Designing a minibinder against an unannotated Actinomycetes protein

This site posed a problem of mixed chemistry. A largely helical surface set acidic, basic and neutral polar side chains among small and greasy ones, so a binder had to cover nonpolar patches without stranding the charges beside them.

The target sequence was: MTVQFLIRMKVNFPDDLSDGDRLELRQQEAIKASALAKEGVLLRLWRADSNTTTWGIWQADKASTIEEVLVSLPLHRYMNTEIHQLTEHPNDPAEK

The starting binder, a helical protein of 77 residues, was: MKRLMTLDELVAELKRFFRENGLSPEDASNAIELLAMARLYGFDEKYLKEIAYIFGVDLETVREGAEMIREFYARQQ

A model of the two together, with the target as the first chain:
């Protein structure tokens, strides 16, 4: 049984991290995100707040799996995350 | 050319390029990020058109930025 999570991510690079290092980390993150999408773990990503925030729909069998995946992300050490486990809503039009 | 460009130098050159083409510092940084990600997907024309739309720049401007990135990585081999 899979569970969906709404995750908010915000990256804050330290001032002394060069533009090239920032770009390399973002490219590595994109490669990892693509792999997670192929595995069915990452379903959707959006940017918000003038491209400063990323929101996503993730899925796994339990929350600890999501925690382990987030720790493995190239941007993890510079990232603040909010994880919201989701359950079905009786008024969800998609399920009606 | 005797010395390979660094990634820092590429980003600096791309920032200068996009700012000369009317993008704010923040938009130039965002355009570079999206363009670098487009490389990971083969610089498909669809992605380049989307970048041009998002930032309000000519598609040819985006293609020129893409070529700068392509040439950088080709020289690293």
């Amino acid at each position: 049984m899979t569970v969906q999570f709404l995750i908010r991510m915000k990256v804050n690079f330290p001032d002394d991290l060069s533009d090239g290092d920032r770009l390399e980390l973002r490219q590595q993150e994109a490669i990892k995100a693509s792999a997670l999408a192929k595995e069915g773990v990452l379903l959707r990503l959006w940017r918000a707040d003038s491209n400063t925030t990323t929101w996503g729909i993730w899925q796994a069998d339990k929350a600890s799996t999501i925690e382990e995946v987030l720790v493995s992300l190239p941007l993890h050490r510079y990232m603040n995350t909010e994880i919201h486990q989701l359950t079905e809503h009786p008024n969800d039009p998609a399920e009606k | 050319m005797k010395r390979l460009m660094t990634l820092d130098e590429l980003v600096a050159e791309l920032k200068r390029f996009f700012r000369e083409n009317g993008l704010s510092p923040e938009d130039a940084s965002n355009a570079i990020e999206l363009l670098a990600m487009a490389r990971l997907y083969g610089f498909d024309e669809k992605y380049l058109k989307e970048i041009a739309y998002i930032f309000g720049v000519d598609l040819e401007t985006v293609r020129e930025g893409a070529e700068m990135i392509r040439e950088f990585y080709a020289r690293q081999q």

All structures here were computed, and each outcome reflects a predicted interface rather than a measured affinity. Every round changed the parent sequence, meaning the best binder up to that point.

Round 1 combined L7I, E33P and Y73F, and the modelled interaction got much weaker, with no reliable placement on the target. Binder Leu7 had rested on target Gly20 and Glu24, and binder Glu33 had formed salt bridges with target Arg26 and Arg47. Proline removed that charge and may have distorted helix 2, while phenylalanine lacked the hydroxyl suited to binder Tyr73's hydrogen bond with target Gln27.

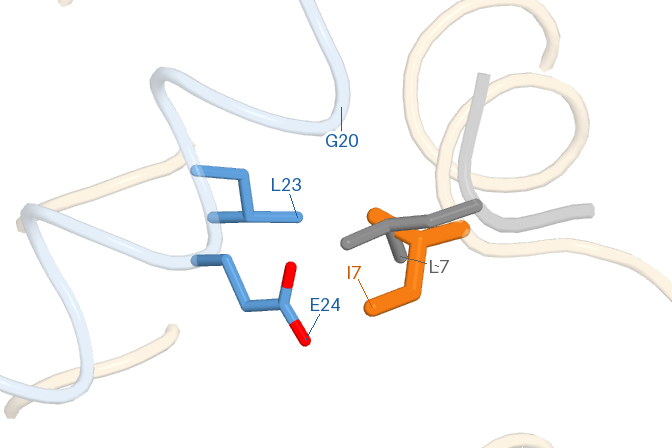
L7I near target Gly20, Leu23 and Glu24, with the old side chain gray, the new one orange and target residues blue. Dashes in these pictures mark polar contacts in a single prediction; the text goes by what most predictions agree on, which may be fewer bonds.

Round 2 made D8L alone, which left the binder far less likely to bind, by the model. No trustworthy pose emerged. Binder Asp8, in helix 1, had hydrogen-bonded to target Ser18 and the backbone of target Gly20. Leucine's side chain could do neither, suggesting that these bonds anchored the helix.

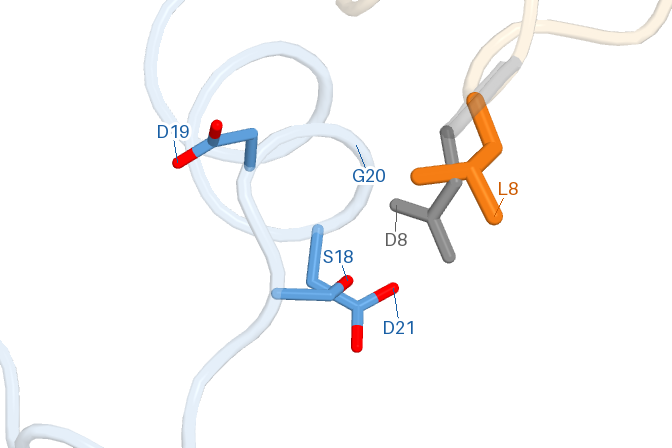
D8L beside target Ser18, Asp19 and Gly20.

With M5I, L7I and I32T, round 3 underperformed badly in silico. Binder Ile7 kept leucine's contacts and position 5 stayed off the target, but Thr32 gave up a faint touch on target Leu23. Target Gln27 also lost its contacts with binder Ala36 and Tyr73. No single change could be blamed.

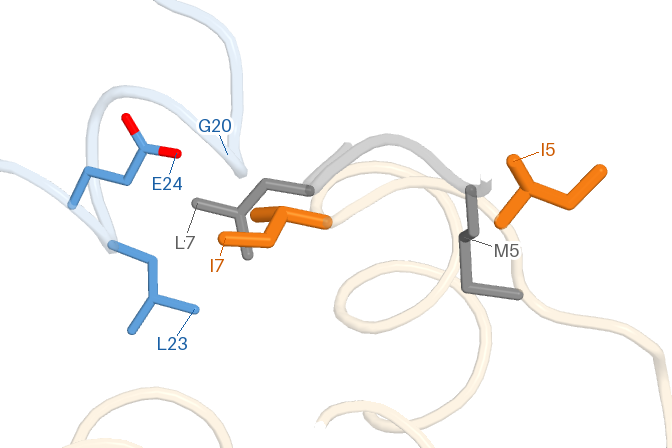
L7I and M5I, with target Gly20, Leu23 and Glu24.

Round 4 tried L40I, and the modelled interaction got stronger. In binder helix 2, leucine had lain against target Gln27, whereas isoleucine reached target Ala30 and Ile31. Its branching near the backbone probably suited that nonpolar patch. Binder Arg39 gained a hydrogen bond to target Gln27, and binder Ile32 and Leu34 settled against target Leu23 and Arg47, respectively. This became the parent sequence.

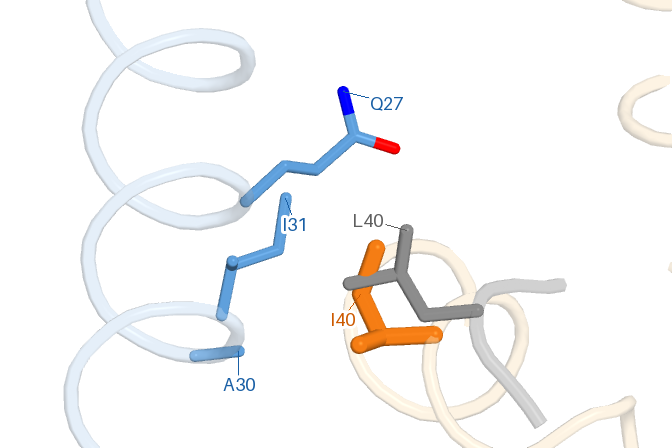
L40I with target Gln27, Ala30 and Ile31.

K15I, E33N and L34F, in round 5, underperformed in silico. Binder Ile15 only grazed target Asp19, where lysine had made a salt bridge. Binder Asn33 still touched target Arg26 but lacked glutamate's salt bridges, and Phe34, like leucine, leaned on target Arg47. Losing charge pairs without evident compensation was a plausible cause.

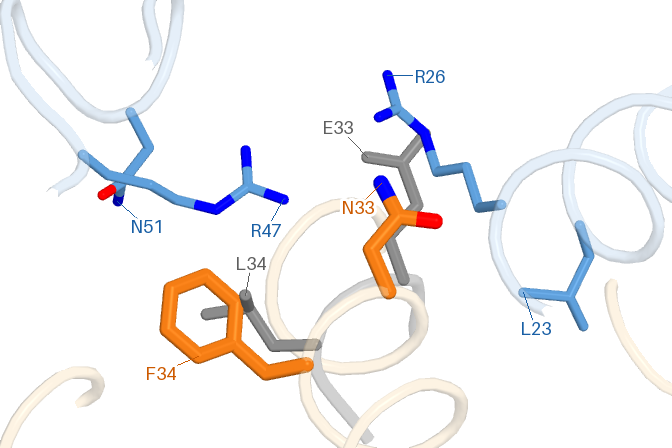
E33N and L34F near target Arg26 and Arg47.

Round 6 brought E33R, L34V and A36E, and binding became much less likely, by the model, which found no dependable pose. Binder Arg33 would have faced the target arginines that glutamate had attracted, and Val34 shortened the side chain that had met target Arg47. Binder Glu36 put bulk and charge where alanine had fitted against target Leu23 and Gln27.

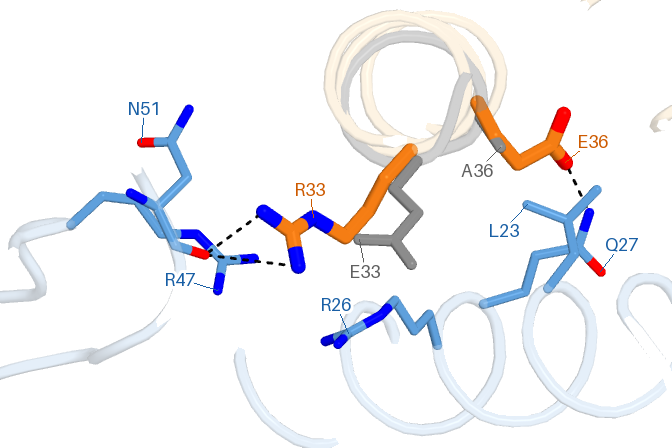
E33R and A36E with target Leu23, Arg26, Gln27 and Arg47.

After I40F and R63K in round 7, the modelled interaction was far weaker. Binder Phe40 kept contact with target Ile31 but not Ala30, and binder Arg39 lost its bond to target Gln27. Position 63 had no lasting target contact in either form, so the ring's poor fit was the likelier explanation.

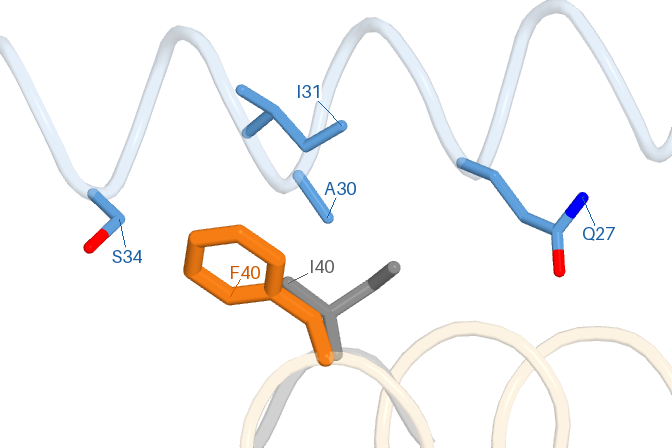
I40F against target Gln27, Ala30 and Ile31.

Round 8 introduced N30E, E33L and L34D, which outperformed the parent sequence in silico. Binder Leu33 traded glutamate's salt bridges for packing against target Arg22, Leu23 and Arg26, while Asp34 turned a packing contact with target Arg47 into a salt bridge. The neighbors seemed to swap jobs, with leucine covering nonpolar surface, including the arginine stems, and aspartate supplying the charge. Binder Glu30 made no lasting contact, though asparagine had brushed target Ser50. All three changes were carried forward, their separate contributions unknown.

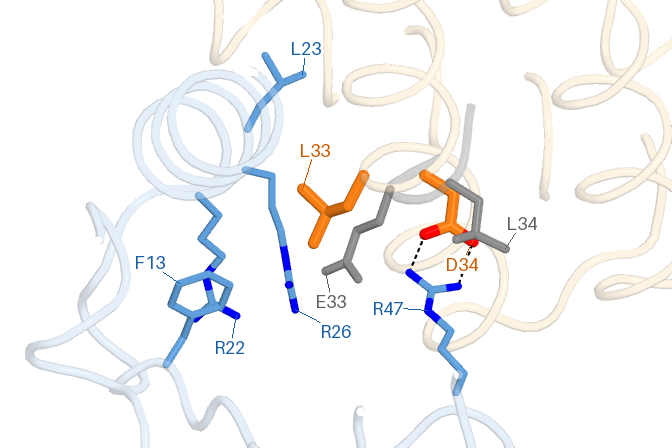
E33L and L34D among target Arg22, Leu23, Arg26 and Arg47.

L7H, I32T and I54M made the round 9 binder far less likely to bind, by the model, and its position was uncertain. Binder Leu7 had covered target Gly20, while Ile32 and Ile54 had only skimmed target Leu23 and Asn51, respectively. Those light contacts did not explain so large a loss.

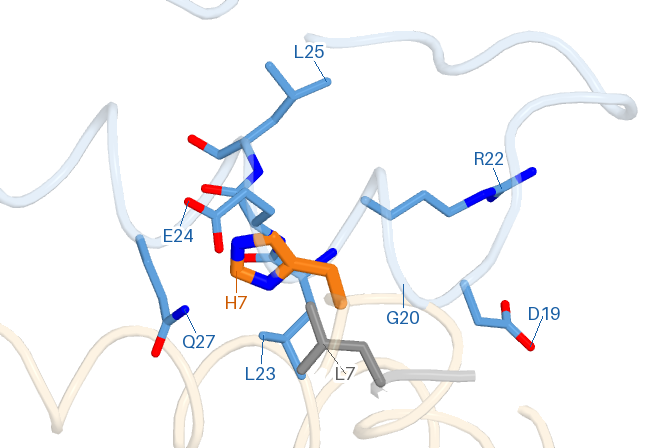
L7H, laid onto the earlier design's pose, near target Gly20, Leu23 and Glu24.

Round 10 tested K15L, L33R and R39I and fell far short of the parent sequence in silico, without a credible pose. The changes removed the binder side chains that had paired with target Asp19 and hydrogen-bonded to target Gln27. Binder Arg33 also put positive charge beside target Arg22 and Arg26, where leucine had nestled, and may have been repelled.

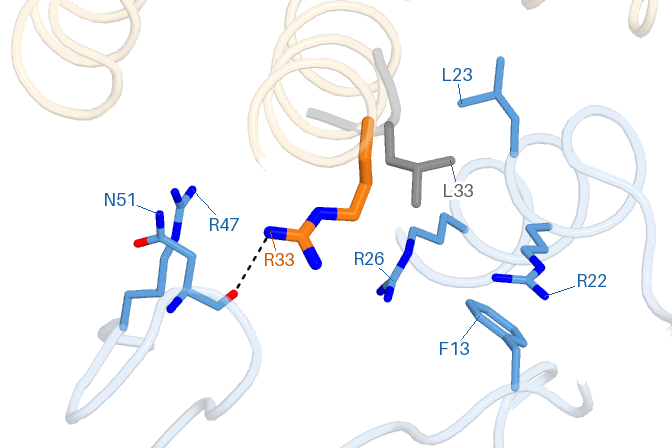
L33R facing target Arg22, Leu23 and Arg26.

In round 11, V11F, A36F and R39Y greatly weakened the modelled interaction. Binder Phe11 still met target Asp19 and Leu23, but Phe36 kept only target Leu23, and neither it nor Tyr39 engaged target Gln27 any longer. The binder shifted, perhaps pushed by the larger rings. It gained salt bridges to target Arg26 but lost its hold on target Gly20.

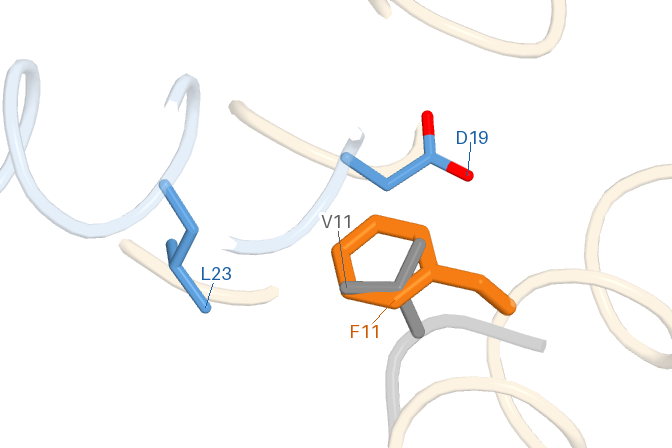
V11F with target Asp19 and Leu23.

Round 12 paired M37T with T61V, and the modelled interaction strengthened. Binder Met37 had lain across target Arg26 and Ala30, which threonine scarcely reached, and binder Asp34 now bridged to target Arg26 as well as Arg47. The shorter side chain may have made room for that pairing. Position 61, in helix 4, stayed off the target, though an indirect effect was possible. Both changes entered the parent sequence.

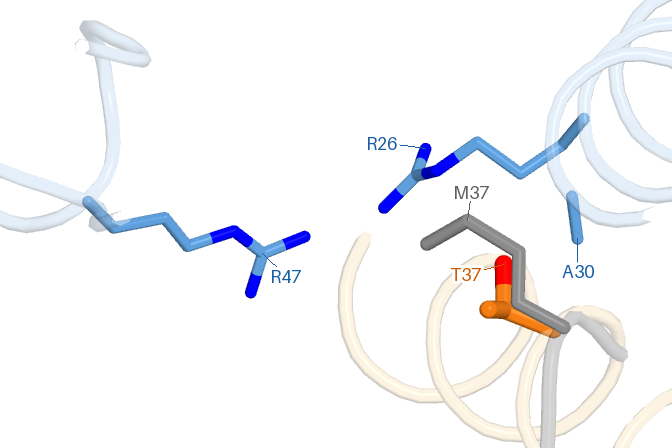
M37T near target Arg26, Ala30 and Arg47.

L7K and I32A underperformed in silico in round 13. Binder Lys7 left target Gly20 but kept Leu23, adding a salt bridge to target Glu24 and a hydrogen bond to target Gln27. Binder Ala32 lost isoleucine's light touch on target Leu23. Target Gln27 gained a bond to the backbone of binder Ala36, but lost its packing there and its bond to binder Arg39.

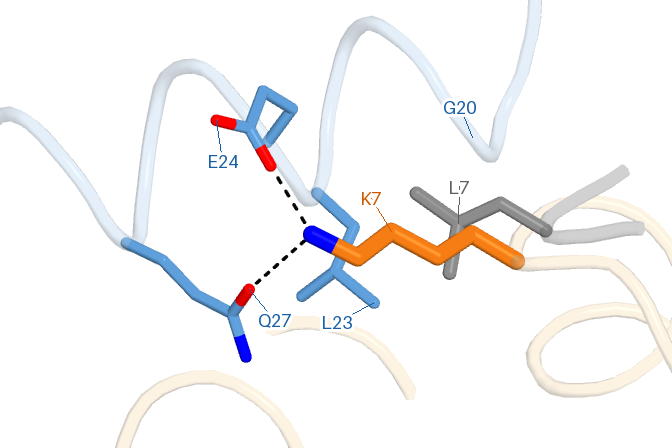
L7K with target Gly20, Leu23, Glu24 and Gln27.

Round 14 made L7K alone, and the modelled interaction was essentially unchanged, so the parent sequence stayed. Lysine's long stem covered target Gly20 and Leu23 as leucine had, and its tip paired with target Glu24. That gain may have been offset by binder Leu33 slipping off target Leu23.

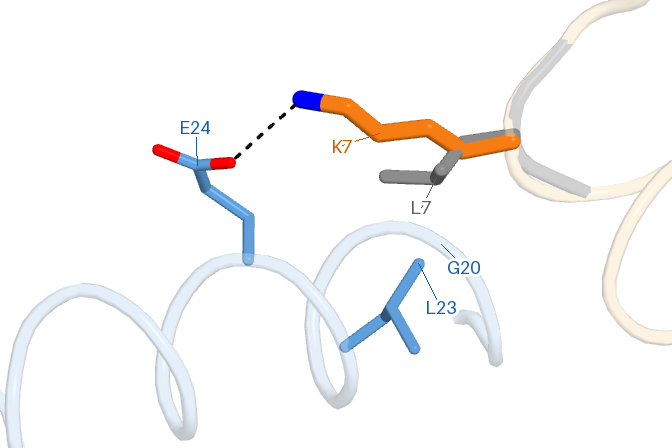
L7K beside target Gly20, Leu23 and Glu24.

Y41E and E50D, in round 15, made binding much less likely, by the model. Binder Tyr41 had rested on target Ala30 and hydrogen-bonded to its backbone and to target Ser34. Glutamate, lacking the ring and hydroxyl, barely reached target Ser34. Binder position 50, in helix 3, had no lasting contact before or after.

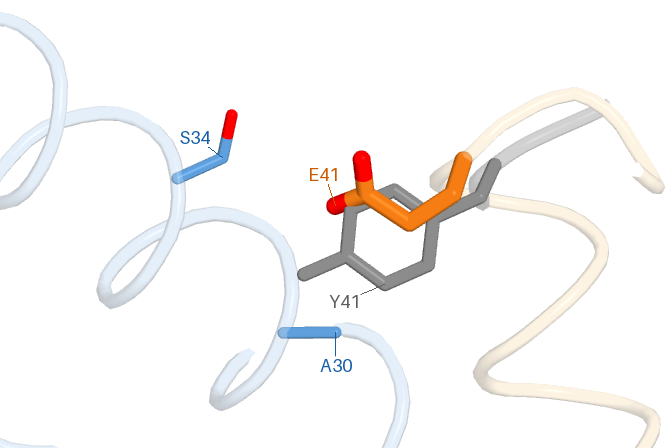
Y41E near target Ala30 and Ser34.

Round 16 combined D44K with E50D and roughly matched the parent sequence in silico, without replacing it. Neither binder position engaged the target steadily in either form. The apparent tolerance for E50D pointed to Y41E as the cause of the previous loss.

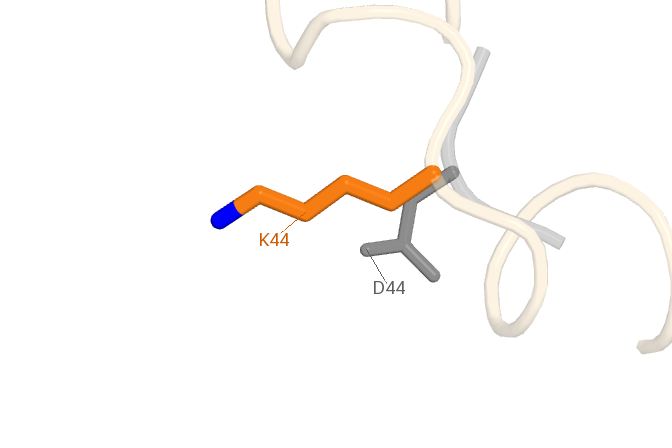
D44K, with no target residue close enough to be drawn.

Round 17 made I32A alone, and the modelled interaction got weaker. Besides the faint contact with target Leu23, binder Leu7's packing on that residue disappeared, and contacts at target Gln27 rearranged as in round 13. Binder Ile32 probably supported the interface from behind, and its removal likely explained that earlier loss too.

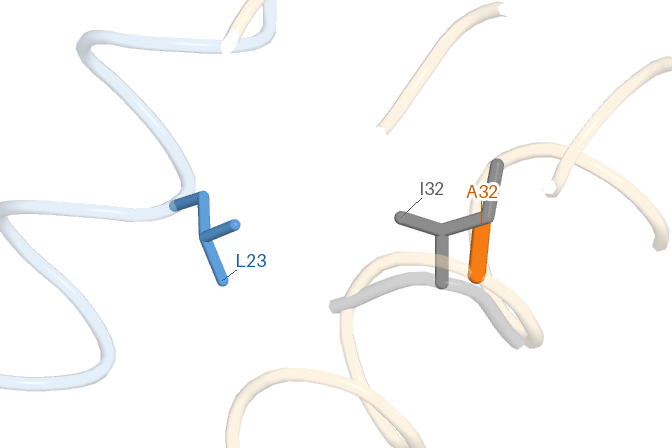
I32A next to target Leu23.

The best design overall came from round 12 and carried N30E, E33L, L34D, M37T, L40I and T61V. It far outperformed the start in silico, with a confidently predicted interface.

Its sequence was: MKRLMTLDELVAELKRFFRENGLSPEDASEAILDLATARIYGFDEKYLKEIAYIFGVDLEVVREGAEMIREFYARQQ

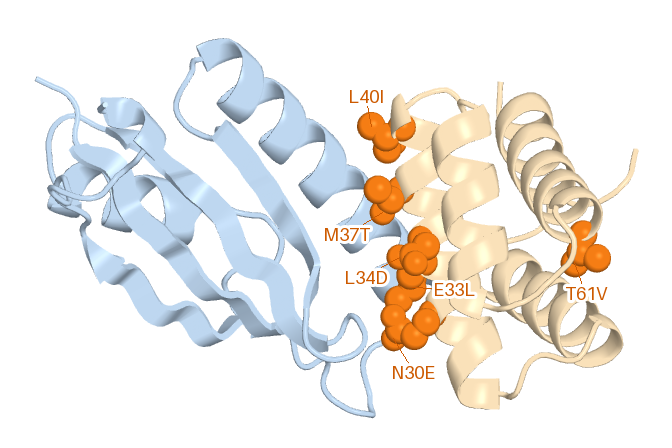
The final complex, with the target pale blue, the binder pale orange and side chains that differ from the start as orange spheres.

The predictions favored a binder whose helix 1 offered Asp8 to the backbone of target Gly20, Lys15 to target Asp19, and aliphatic surface at positions 7 and 11 to target Leu23. In helix 2, they favored Leu33 against target Arg22, Leu23 and Arg26, with Asp34 pairing with target Arg26 and Arg47, a short residue at 37 and Ile32 in support. Binder Ala36, Arg39 and Tyr73 surrounded target Gln27, Ile40 covered target Ala30 and Ile31, and Tyr41 bonded to target Ala30 and Ser34.

The model disfavored leucine at binder position 8, alanine at 32 and, by inference, glutamate at 41. Proline or arginine at 33, bulk at 36, phenylalanine at 40 and loss of the charge at 15 also looked best avoided, although each was tested only alongside other changes.